Researcher: The target is the protein component of ribonuclease P from a Flavobacteriaceae bacterium.

Target sequence: MIIFMSVRKRIQIKKLKGKSTIDLLFEKGKVIRSKRLLLLSIKKPNKSIYHSGVSVPKKLFKKAVDRNRIKRQMRVAIAKLDESRLFEGYGMLTYRSNEKPSVKVLKEEIDTMFVSLKKD

Starting minibinder sequence: QEEEEEEEEDSEELRRELERLLRRFRRRYGPEEAAIIIEMAREFGMSLSSFISFVRALLNAPPGDDIVVAQ

Predicted complex (target, then binder):
């Protein structure tokens, strides 16, 4: 049995910050949509960091407690991704469903989106 | 003063382009989806040019825009 040797680039997750970076993400980012999510991304090799941002529209959830809960669920789902899914760069993930999610459903959907992004 | 006038003219041109794009988006995805992306623009303080680029990217999505959603 041949064991594949993997060369792993450890990618840390840090918070997406900076108005100009977020604006650039909307201006030039690649858009991926799923049933419940929208991902904007820019791949940029730099220090093995994925800069992660999450958003939940007030239009869909008027109560701040609900929006904050979903944001936390999204962050946990991203933190649970296999390291091979992450890339160096920036990502903004927006929830776009009227239904309150579970972490399990979010992780499955986010995983599929990130697999799709890596194939491109 | 001259910078403000140029910005006003540029902003008007950008607003007209945005209106055209939002009509196409609303027609394709419905008014509910349009309201969500407009809210995002306000929440994140998108410039007019960035919002235009964002809407164009959404409209230029690959064939089968809902493929990921179905799974």
């Amino acid at each position: 049995m041949i064991i594949f040797m993997s060369v792993r680039k450890r990618i840390q997750i840090k918070k997406l910050k900076g108005k100009s970076t977020i604006d650039l993400l909307f201006e030039k980012g690649k858009v991926i949509r799923s049933k419940r999510l929208l991902l904007l991304s820019i791949k940029k090799p730099n220090k093995s960091i994925y800069h992660s941002g999450v958003s939940v529209p007030k239009k869909l959830f008027k109560k701040a407690v609900d929006r904050n809960r979903i944001k936390r669920q999204m962050r946990v789902a991203i933190a649970k991704l296999d390291e091979s899914r992450l890339f160096e760069g920036y990502g903004m993930l927006t929830y776009r469903s009227n239904e309150k999610p579970s972490v399990k459903v979010l992780k499955e959907e986010i995983d599929t989106m990130f697999v799709s992004l890596k194939k491109d | 003063q001259e910078e403000e006038e140029e910005e006003e003219e540029d902003s008007e041109e950008l607003r007209r382009e945005l209106e055209r794009l939002l009509r196409r988006f609303r027609r394709r995805y419905g008014p509910e989806e349009a309201a969500i992306i407009i809210e995002m623009a306000r929440e994140f303080g998108m410039s007019l040019s960035s919002f235009i680029s964002f809407v164009r990217a959404l409209l230029n999505a690959p064939p089968g825009d809902d493929i990921v959603v179905a799974q």

Modeller: All structures and changes in binding here are predictions, and none is a measurement.

Researcher: The first trial changes the binder's glutamate 39 to arginine. What happens?

Modeller: Glu39, in the second helix, rests against the target's Pro57 and Lys58 and hydrogen-bonds to the backbone of Lys58 and Lys59. The variant is predicted to bind far worse, with no reliable placement on the target. Arginine probably cannot replace those hydrogen bonds, and it brings positive charge to a lysine-rich loop.

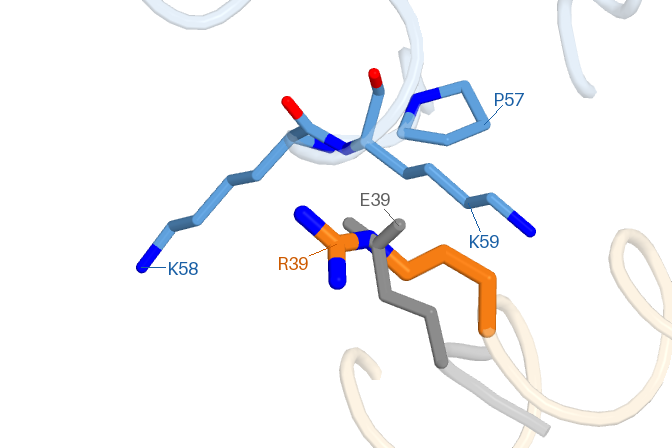
Glutamate 39 to arginine beside the target's Pro57, Lys58 and Lys59, with the old side chain gray, the new one orange and target residues blue. The close-ups each come from a single predicted structure, whose polar contacts are dashed; the description keeps to bonds found in a majority of the models.

Researcher: What about phenylalanine 44 to leucine, with leucine 58 to glutamate?

Modeller: The binder's Phe44 sits among the target's Ile22, Phe26, Ser55 and Met92, while its Leu58, in the third helix, meets the target's Leu38. Predicted affinity is much lower, and the binding position is uncertain. Either a smaller side chain in that hydrophobic patch or a charge beside Leu38 could be responsible.

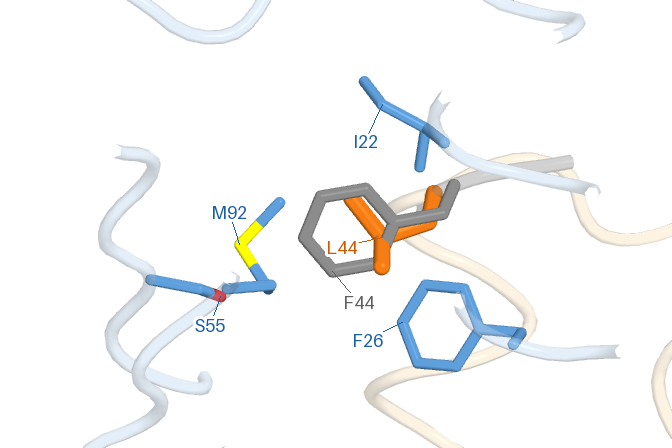
Phenylalanine 44 to leucine, overlaid on the parent's pose, with target Ile22, Phe26, Ser55 and Met92.

Researcher: And glutamate 32 to aspartate, plus phenylalanine 54 to leucine?

Modeller: Glu32 has no consistent target contact, but Phe54 lies against the target's Phe26, Leu38 and Leu40. The predicted effect is strongly negative, with no dependable complex. Losing the ring seems the likelier cause, though aspartate may also weaken the second helix.

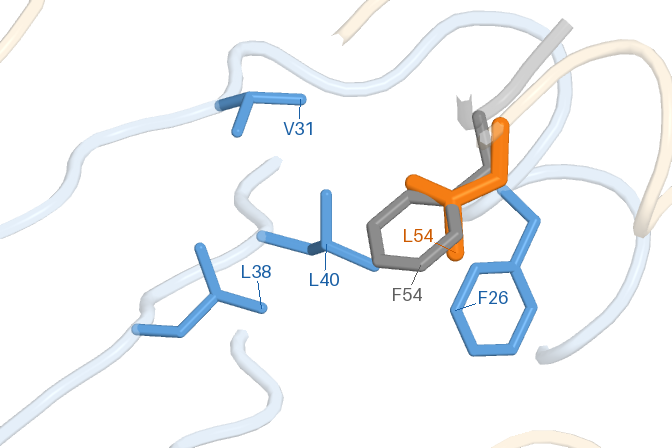
Phenylalanine 54 to leucine, with target Phe26, Val31, Leu38 and Leu40.

Researcher: How does alanine 57 to isoleucine fare?

Modeller: Ala57, in the binder's third helix, just grazes the target's Val31. The variant is inferior by the score, and its placement is doubtful. A branched side chain may crowd this spot.

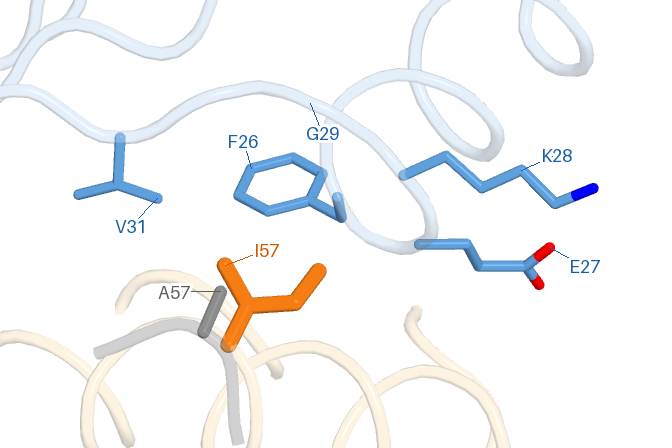
Alanine 57 to isoleucine, with target Phe26, Glu27 and Val31 among the neighbours.

Researcher: Take glutamate 33 to phenylalanine, together with glutamate 43 to alanine.

Modeller: Glu33 forms a salt bridge with the target's Arg96, and Glu43 brushes its Ser55. This variant is far less likely to bind, by the model, which cannot position it reliably. Phenylalanine cannot make that bridge, and both substitutions remove negative charge facing a basic target, so either may contribute.

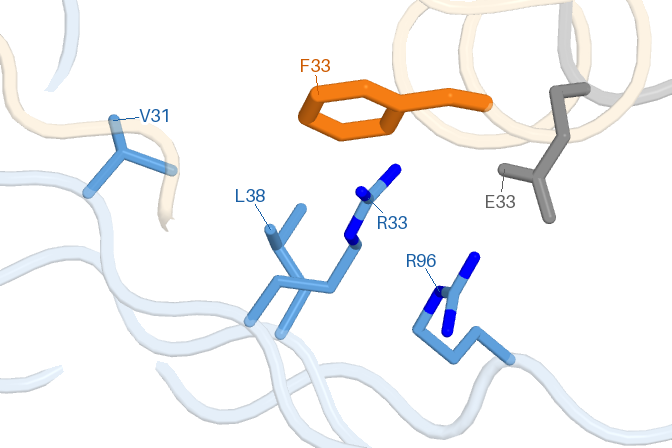
Glutamate 33 to phenylalanine, with target Val31, Arg33, Leu38 and Arg96.

Researcher: What of glutamate 39 to isoleucine and aspartate 65 to tyrosine?

Modeller: Glu39 holds the backbone of the target's lysine loop, while the binder's loop residue Asp65 only skims the target's Arg33. Predicted affinity falls sharply, and no trustworthy arrangement emerges. Isoleucine's side chain cannot hydrogen-bond, which could explain it, but Tyr65 may share the blame.

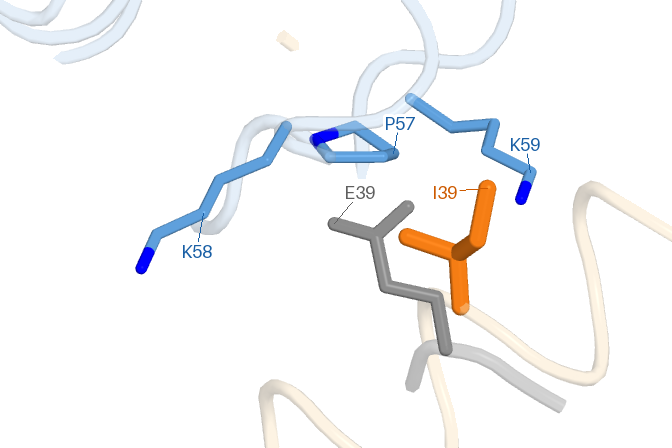
Glutamate 39 to isoleucine, overlaid on the parent's pose, with target Pro57, Lys58 and Lys59.

Researcher: Suppose the only substitution is phenylalanine 44 to glycine.

Modeller: That removes the ring nestled against the target's Ile22, Phe26, Ser55 and Met92. The design is predicted to bind much worse and has no well-defined docking position. Glycine presumably leaves the patch uncovered and may loosen the helix too.

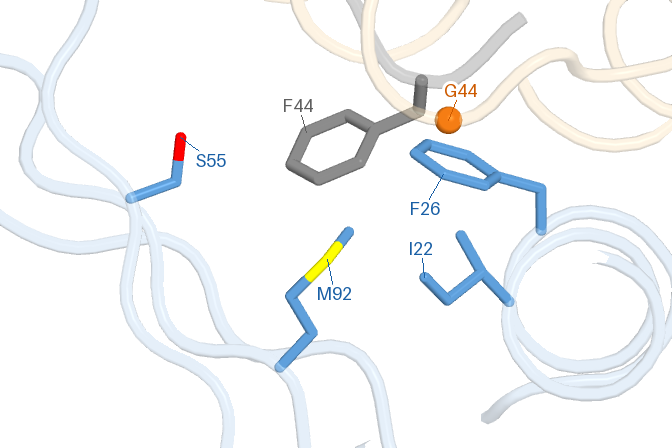
Phenylalanine 44 to glycine, with target Ile22, Phe26, Ser55 and Met92.

Researcher: What does valine 69 to alanine do?

Modeller: Val69, in the binder's C-terminal strand, has no lasting contact with the target. The predicted effect is positive, so this becomes the parent. Ala69 makes no lasting contact either, but the binder's Ser50 gains a hydrogen bond to the backbone of the target's Asp23. Any link to the substitution would be indirect.

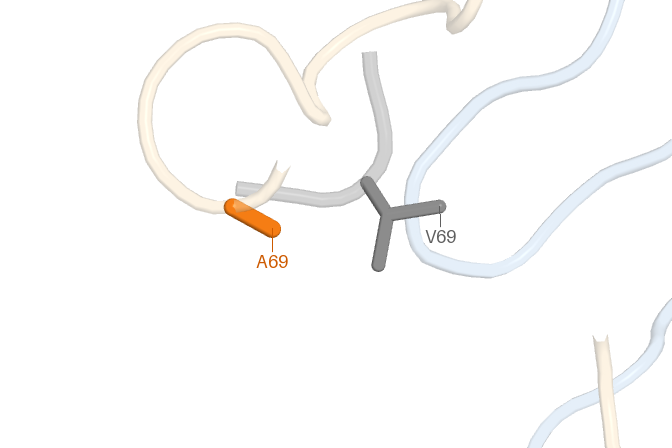
Valine 69 to alanine, with the earlier binder overlaid on the new pose and no target residue near enough to draw.

Researcher: On that parent, what about leucine 58 to glycine?

Modeller: The binder's Leu58 now touches both Val31 and Leu38 of the target. By the score the variant is far inferior, and its position is unresolved. Glycine gives up that hydrophobic contact and probably destabilizes the third helix.

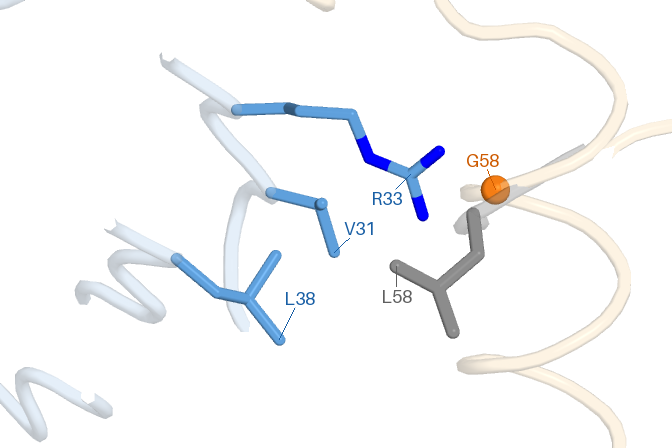
Leucine 58 to glycine, overlaid on the parent's pose, with target Val31, Arg33 and Leu38.

Researcher: And phenylalanine 44 to isoleucine, with leucine 58 to methionine?

Modeller: Phe44 covers the patch around the target's Ile22 and Phe26, and Leu58 covers its Val31 and Leu38. Binding is much less likely, by the model, with no credible placement. Both replacements are hydrophobic, so shape seems to matter at one or both sites.

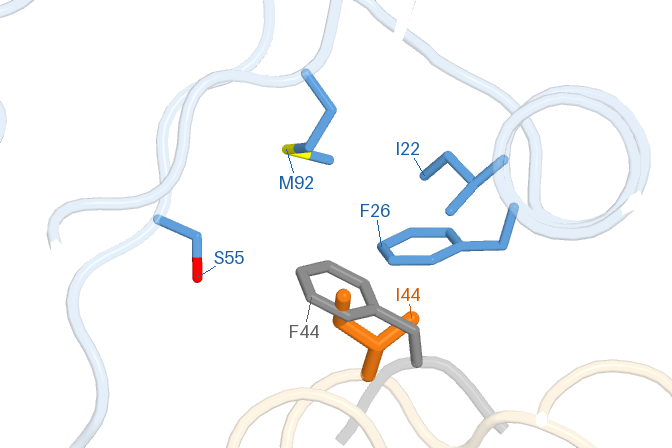
Phenylalanine 44 to isoleucine, with target Ile22, Phe26, Ser55 and Met92.

Researcher: How about glutamate 13 to arginine?

Modeller: Glu13, in the binder's first helix, does not regularly meet the target. Predicted affinity is about unchanged, and the parent stays. Arg13 also stays clear, which probably explains why reversing the charge is tolerated.

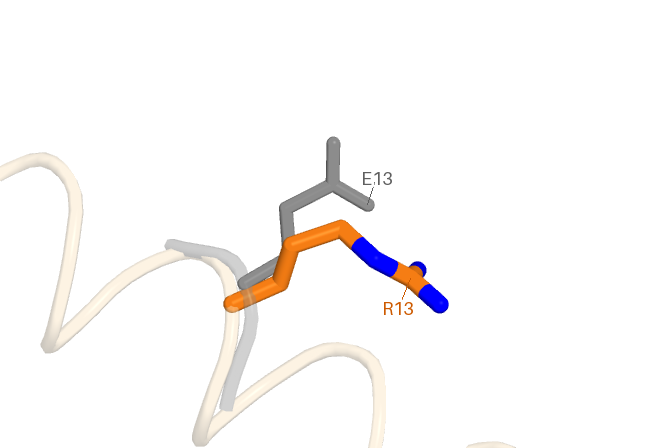
Glutamate 13 to arginine, with no target residue near enough to draw.

Researcher: Consider alanine 61 to isoleucine, alongside alanine 70 to asparagine.

Modeller: Ala61, in the loop after the third helix, lightly touches the target's Val31, and Ala70 has no stable contact. The pair is predicted to bind better, and both substitutions carry forward. Ile61 leans on the target's Arg33, while Asn70 shows no persistent contact in this design. The added nonpolar surface may help, but neither substitution is tested alone.

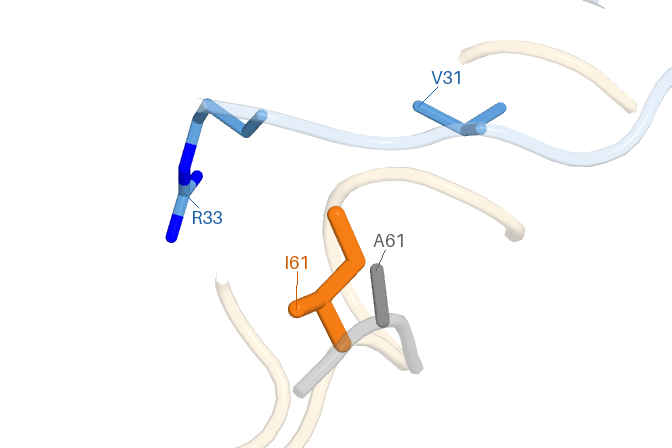
Alanine 61 to isoleucine, with target Val31 and Arg33.

Researcher: What follows from glycine 45 to tyrosine and serine 50 to aspartate?

Modeller: Gly45's backbone hydrogen-bonds to the target's Lys19. Ser50 hydrogen-bonds to the side chain and backbone of the target's Asp23 and lies against its Glu27. The predicted effect is large and negative, leaving the placement uncertain. Asp50 would probably repel those acids, and tyrosine may distort the loop after the second helix.

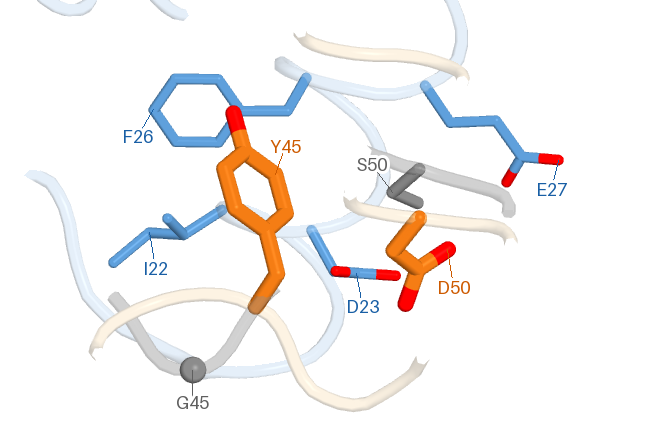
Serine 50 to aspartate and glycine 45 to tyrosine, overlaid on the parent's pose, with target Ile22, Asp23, Phe26 and Glu27.

Researcher: And glutamine 71 to asparagine?

Modeller: Gln71 ends the binder and has no firm target contact. The variant is roughly level with the parent by the score and is not kept. Asn71 is similarly unengaged, so shortening this side chain seems to matter little.

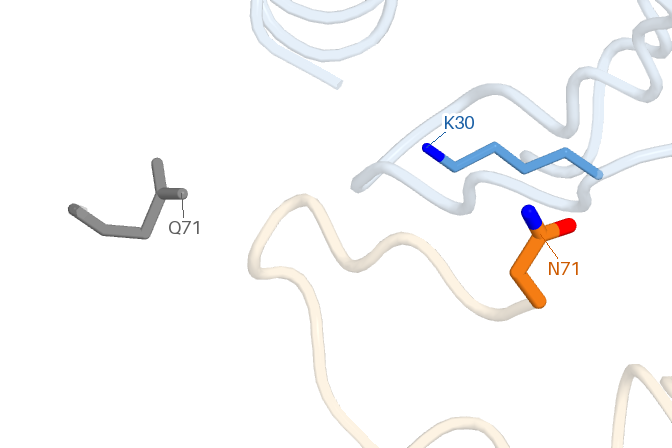
Glutamine 71 to asparagine, with the earlier binder overlaid on the new pose, near target Lys30.

Researcher: What about tyrosine 29 to proline, with serine 47 to lysine?

Modeller: Tyr29 lies along the target's Arg33 and hydrogen-bonds to it. Ser47 bonds to the target's Asp23 through both backbone and side chain. Predicted affinity is far lower. Pro29 loses contact, and Lys47 merely grazes Asp23 and Glu27. The binder's Ile36 gains contact with the target's Arg96, but Glu39 loses its bond to Lys59's backbone, and Ser50 its bond to Asp23's side chain. Proline may also disrupt the first helix.

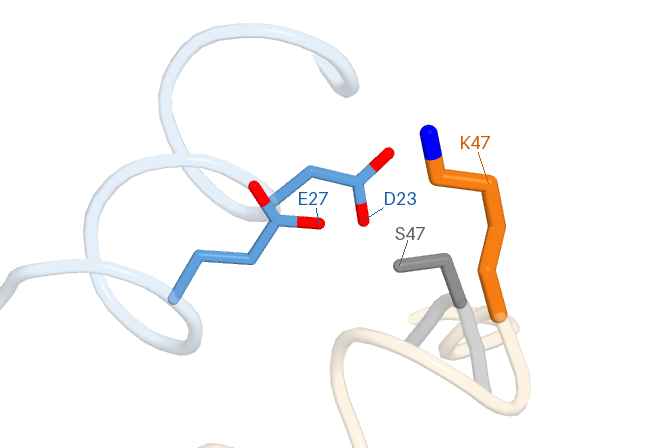
Serine 47 to lysine, with target Asp23 and Glu27.

Researcher: How do glutamate 39 to glutamine and alanine 57 to methionine compare with the parent?

Modeller: Glu39 contacts the target's Pro57, Lys58 and Lys59, bonding to both lysines' backbones, while Ala57 skims its Val31. The variant is predicted to bind far worse. Gln39 keeps Pro57 and the Lys59 bond but loses Lys58, and Met57 presses against Val31. The binder's Ser47 and Ser50 lose hydrogen bonds to the target's Asp23, with Ser50 gaining one to Glu27. Lost charge at 39 or extra bulk at 57 would each fit the earlier trials.

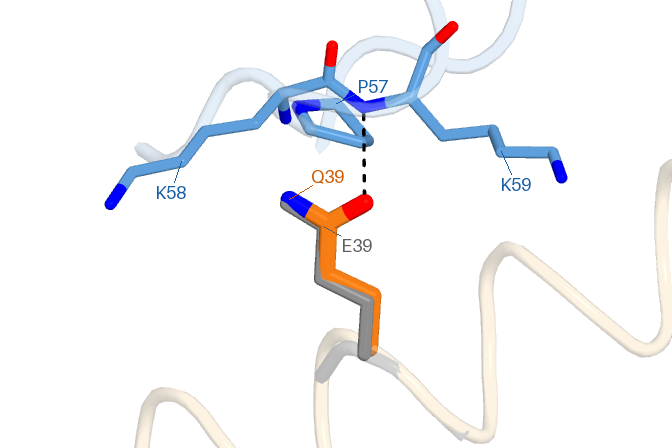
Glutamate 39 to glutamine, with target Pro57, Lys58 and Lys59.

Researcher: Take serine 50 to lysine, plus isoleucine 67 to glutamine.

Modeller: Ser50 bonds to the target's Asp23 beside Glu27, and the loop residue Ile67 rests on the target's Ile32, Thr112 and Met113. The pair is greatly inferior by the score. Lys50 forms a salt bridge with Asp23, but the binder's Ser47 loses its bonds there, Phe44 leaves the target's Ser55, and Gln67 disengages. The bridge apparently cannot offset those losses.

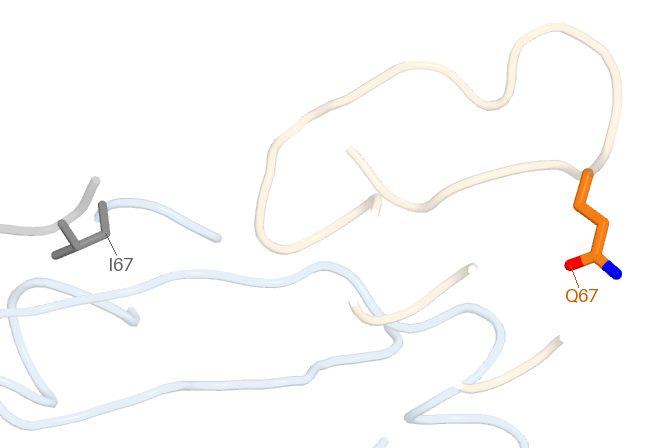
Isoleucine 67 to glutamine, with the earlier binder overlaid on the new pose and no target residue near enough to draw.

Researcher: And glutamate 43 to isoleucine, with phenylalanine 54 to leucine?

Modeller: Glu43 brushes the target's Ser55, and Phe54 spans its Phe26, Leu38 and Leu40. By the model, this design is much less likely to bind. Ile43 makes no regular contact, and Leu54 no longer reaches Leu38. The binder's Tyr29 and Ser47 also lose contacts, although its Glu32, Pro62 and Asn70 gain some. Both Leu54 variants fare badly, suggesting the ring matters, though neither isolates it.

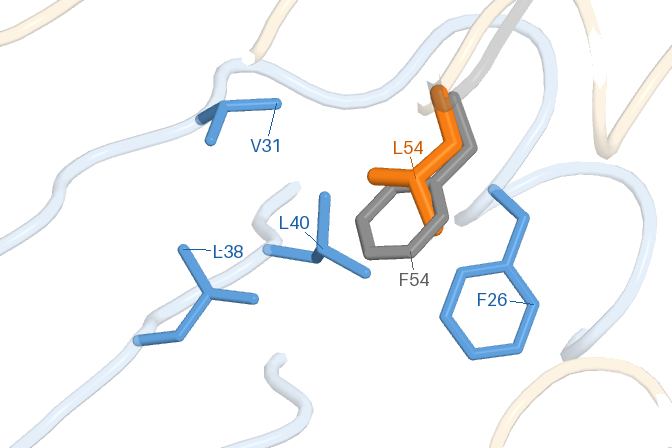
Phenylalanine 54 to leucine, with target Phe26, Val31, Leu38 and Leu40.

Researcher: What about phenylalanine 25 to tyrosine and methionine 46 to leucine?

Modeller: Phe25, in the first helix, has no sustained target contact, while the loop residue Met46 touches the target's Phe26. Predicted affinity is higher, and both are kept. Tyr25 remains unengaged, Leu46 still meets Phe26, and the binder's Ser50 settles against the target's Asp23. The less flexible leucine may steady the loop, but the contacts do not show which substitution helps.

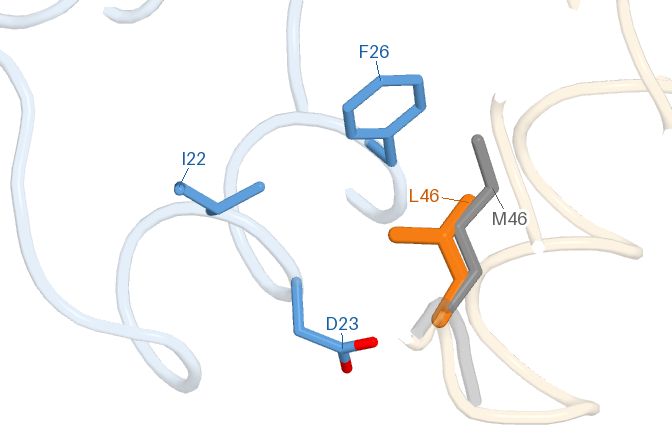
Methionine 46 to leucine, with target Ile22, Asp23 and Phe26.

Researcher: Which design is best overall?

Modeller: That one, carrying Tyr25, Leu46, Ile61, Ala69 and Asn70. It is predicted to bind far better than the start, with a confidently modelled interface.

Final sequence: QEEEEEEEEDSEELRRELERLLRRYRRRYGPEEAAIIIEMAREFGLSLSSFISFVRALLNIPPGDDIVANQ

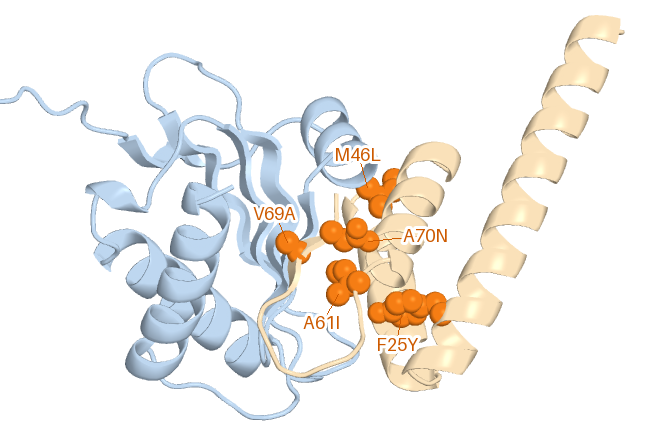
The final complex, with the target pale blue, the binder pale orange and side chains that differ from the start as orange spheres.

Researcher: So what does this target want from a binder?

Modeller: The predictions favor hydrophobic cover around the target's Phe26 and Leu38, supplied by the binder's Phe44, Phe54 and Leu58, with Met40 and Leu46 alongside. Nonpolar side chains also appear to suit 61, against the target's Val31 and Arg33, and 67, against its Thr112 and Met113.

At the edges, they favor the binder's Glu39 at the lysine loop, Glu33 opposite Arg96, Tyr29 at Arg33, and small serines at 47 and 50 bonding to Asp23. In the final model, the binder's Val68 and Asn70 also pair backbone to backbone with the target's Arg33 and Val31.

The predictions argue against shrinking the aromatic side chains at 44 and 54, stripping Leu58, enlarging Ala57, removing the charge of Glu39, or putting charges in place of those serines. Many of these substitutions come in pairs, so the firmest evidence concerns binder positions 39, 44, 57 and 58, each of which is also changed alone.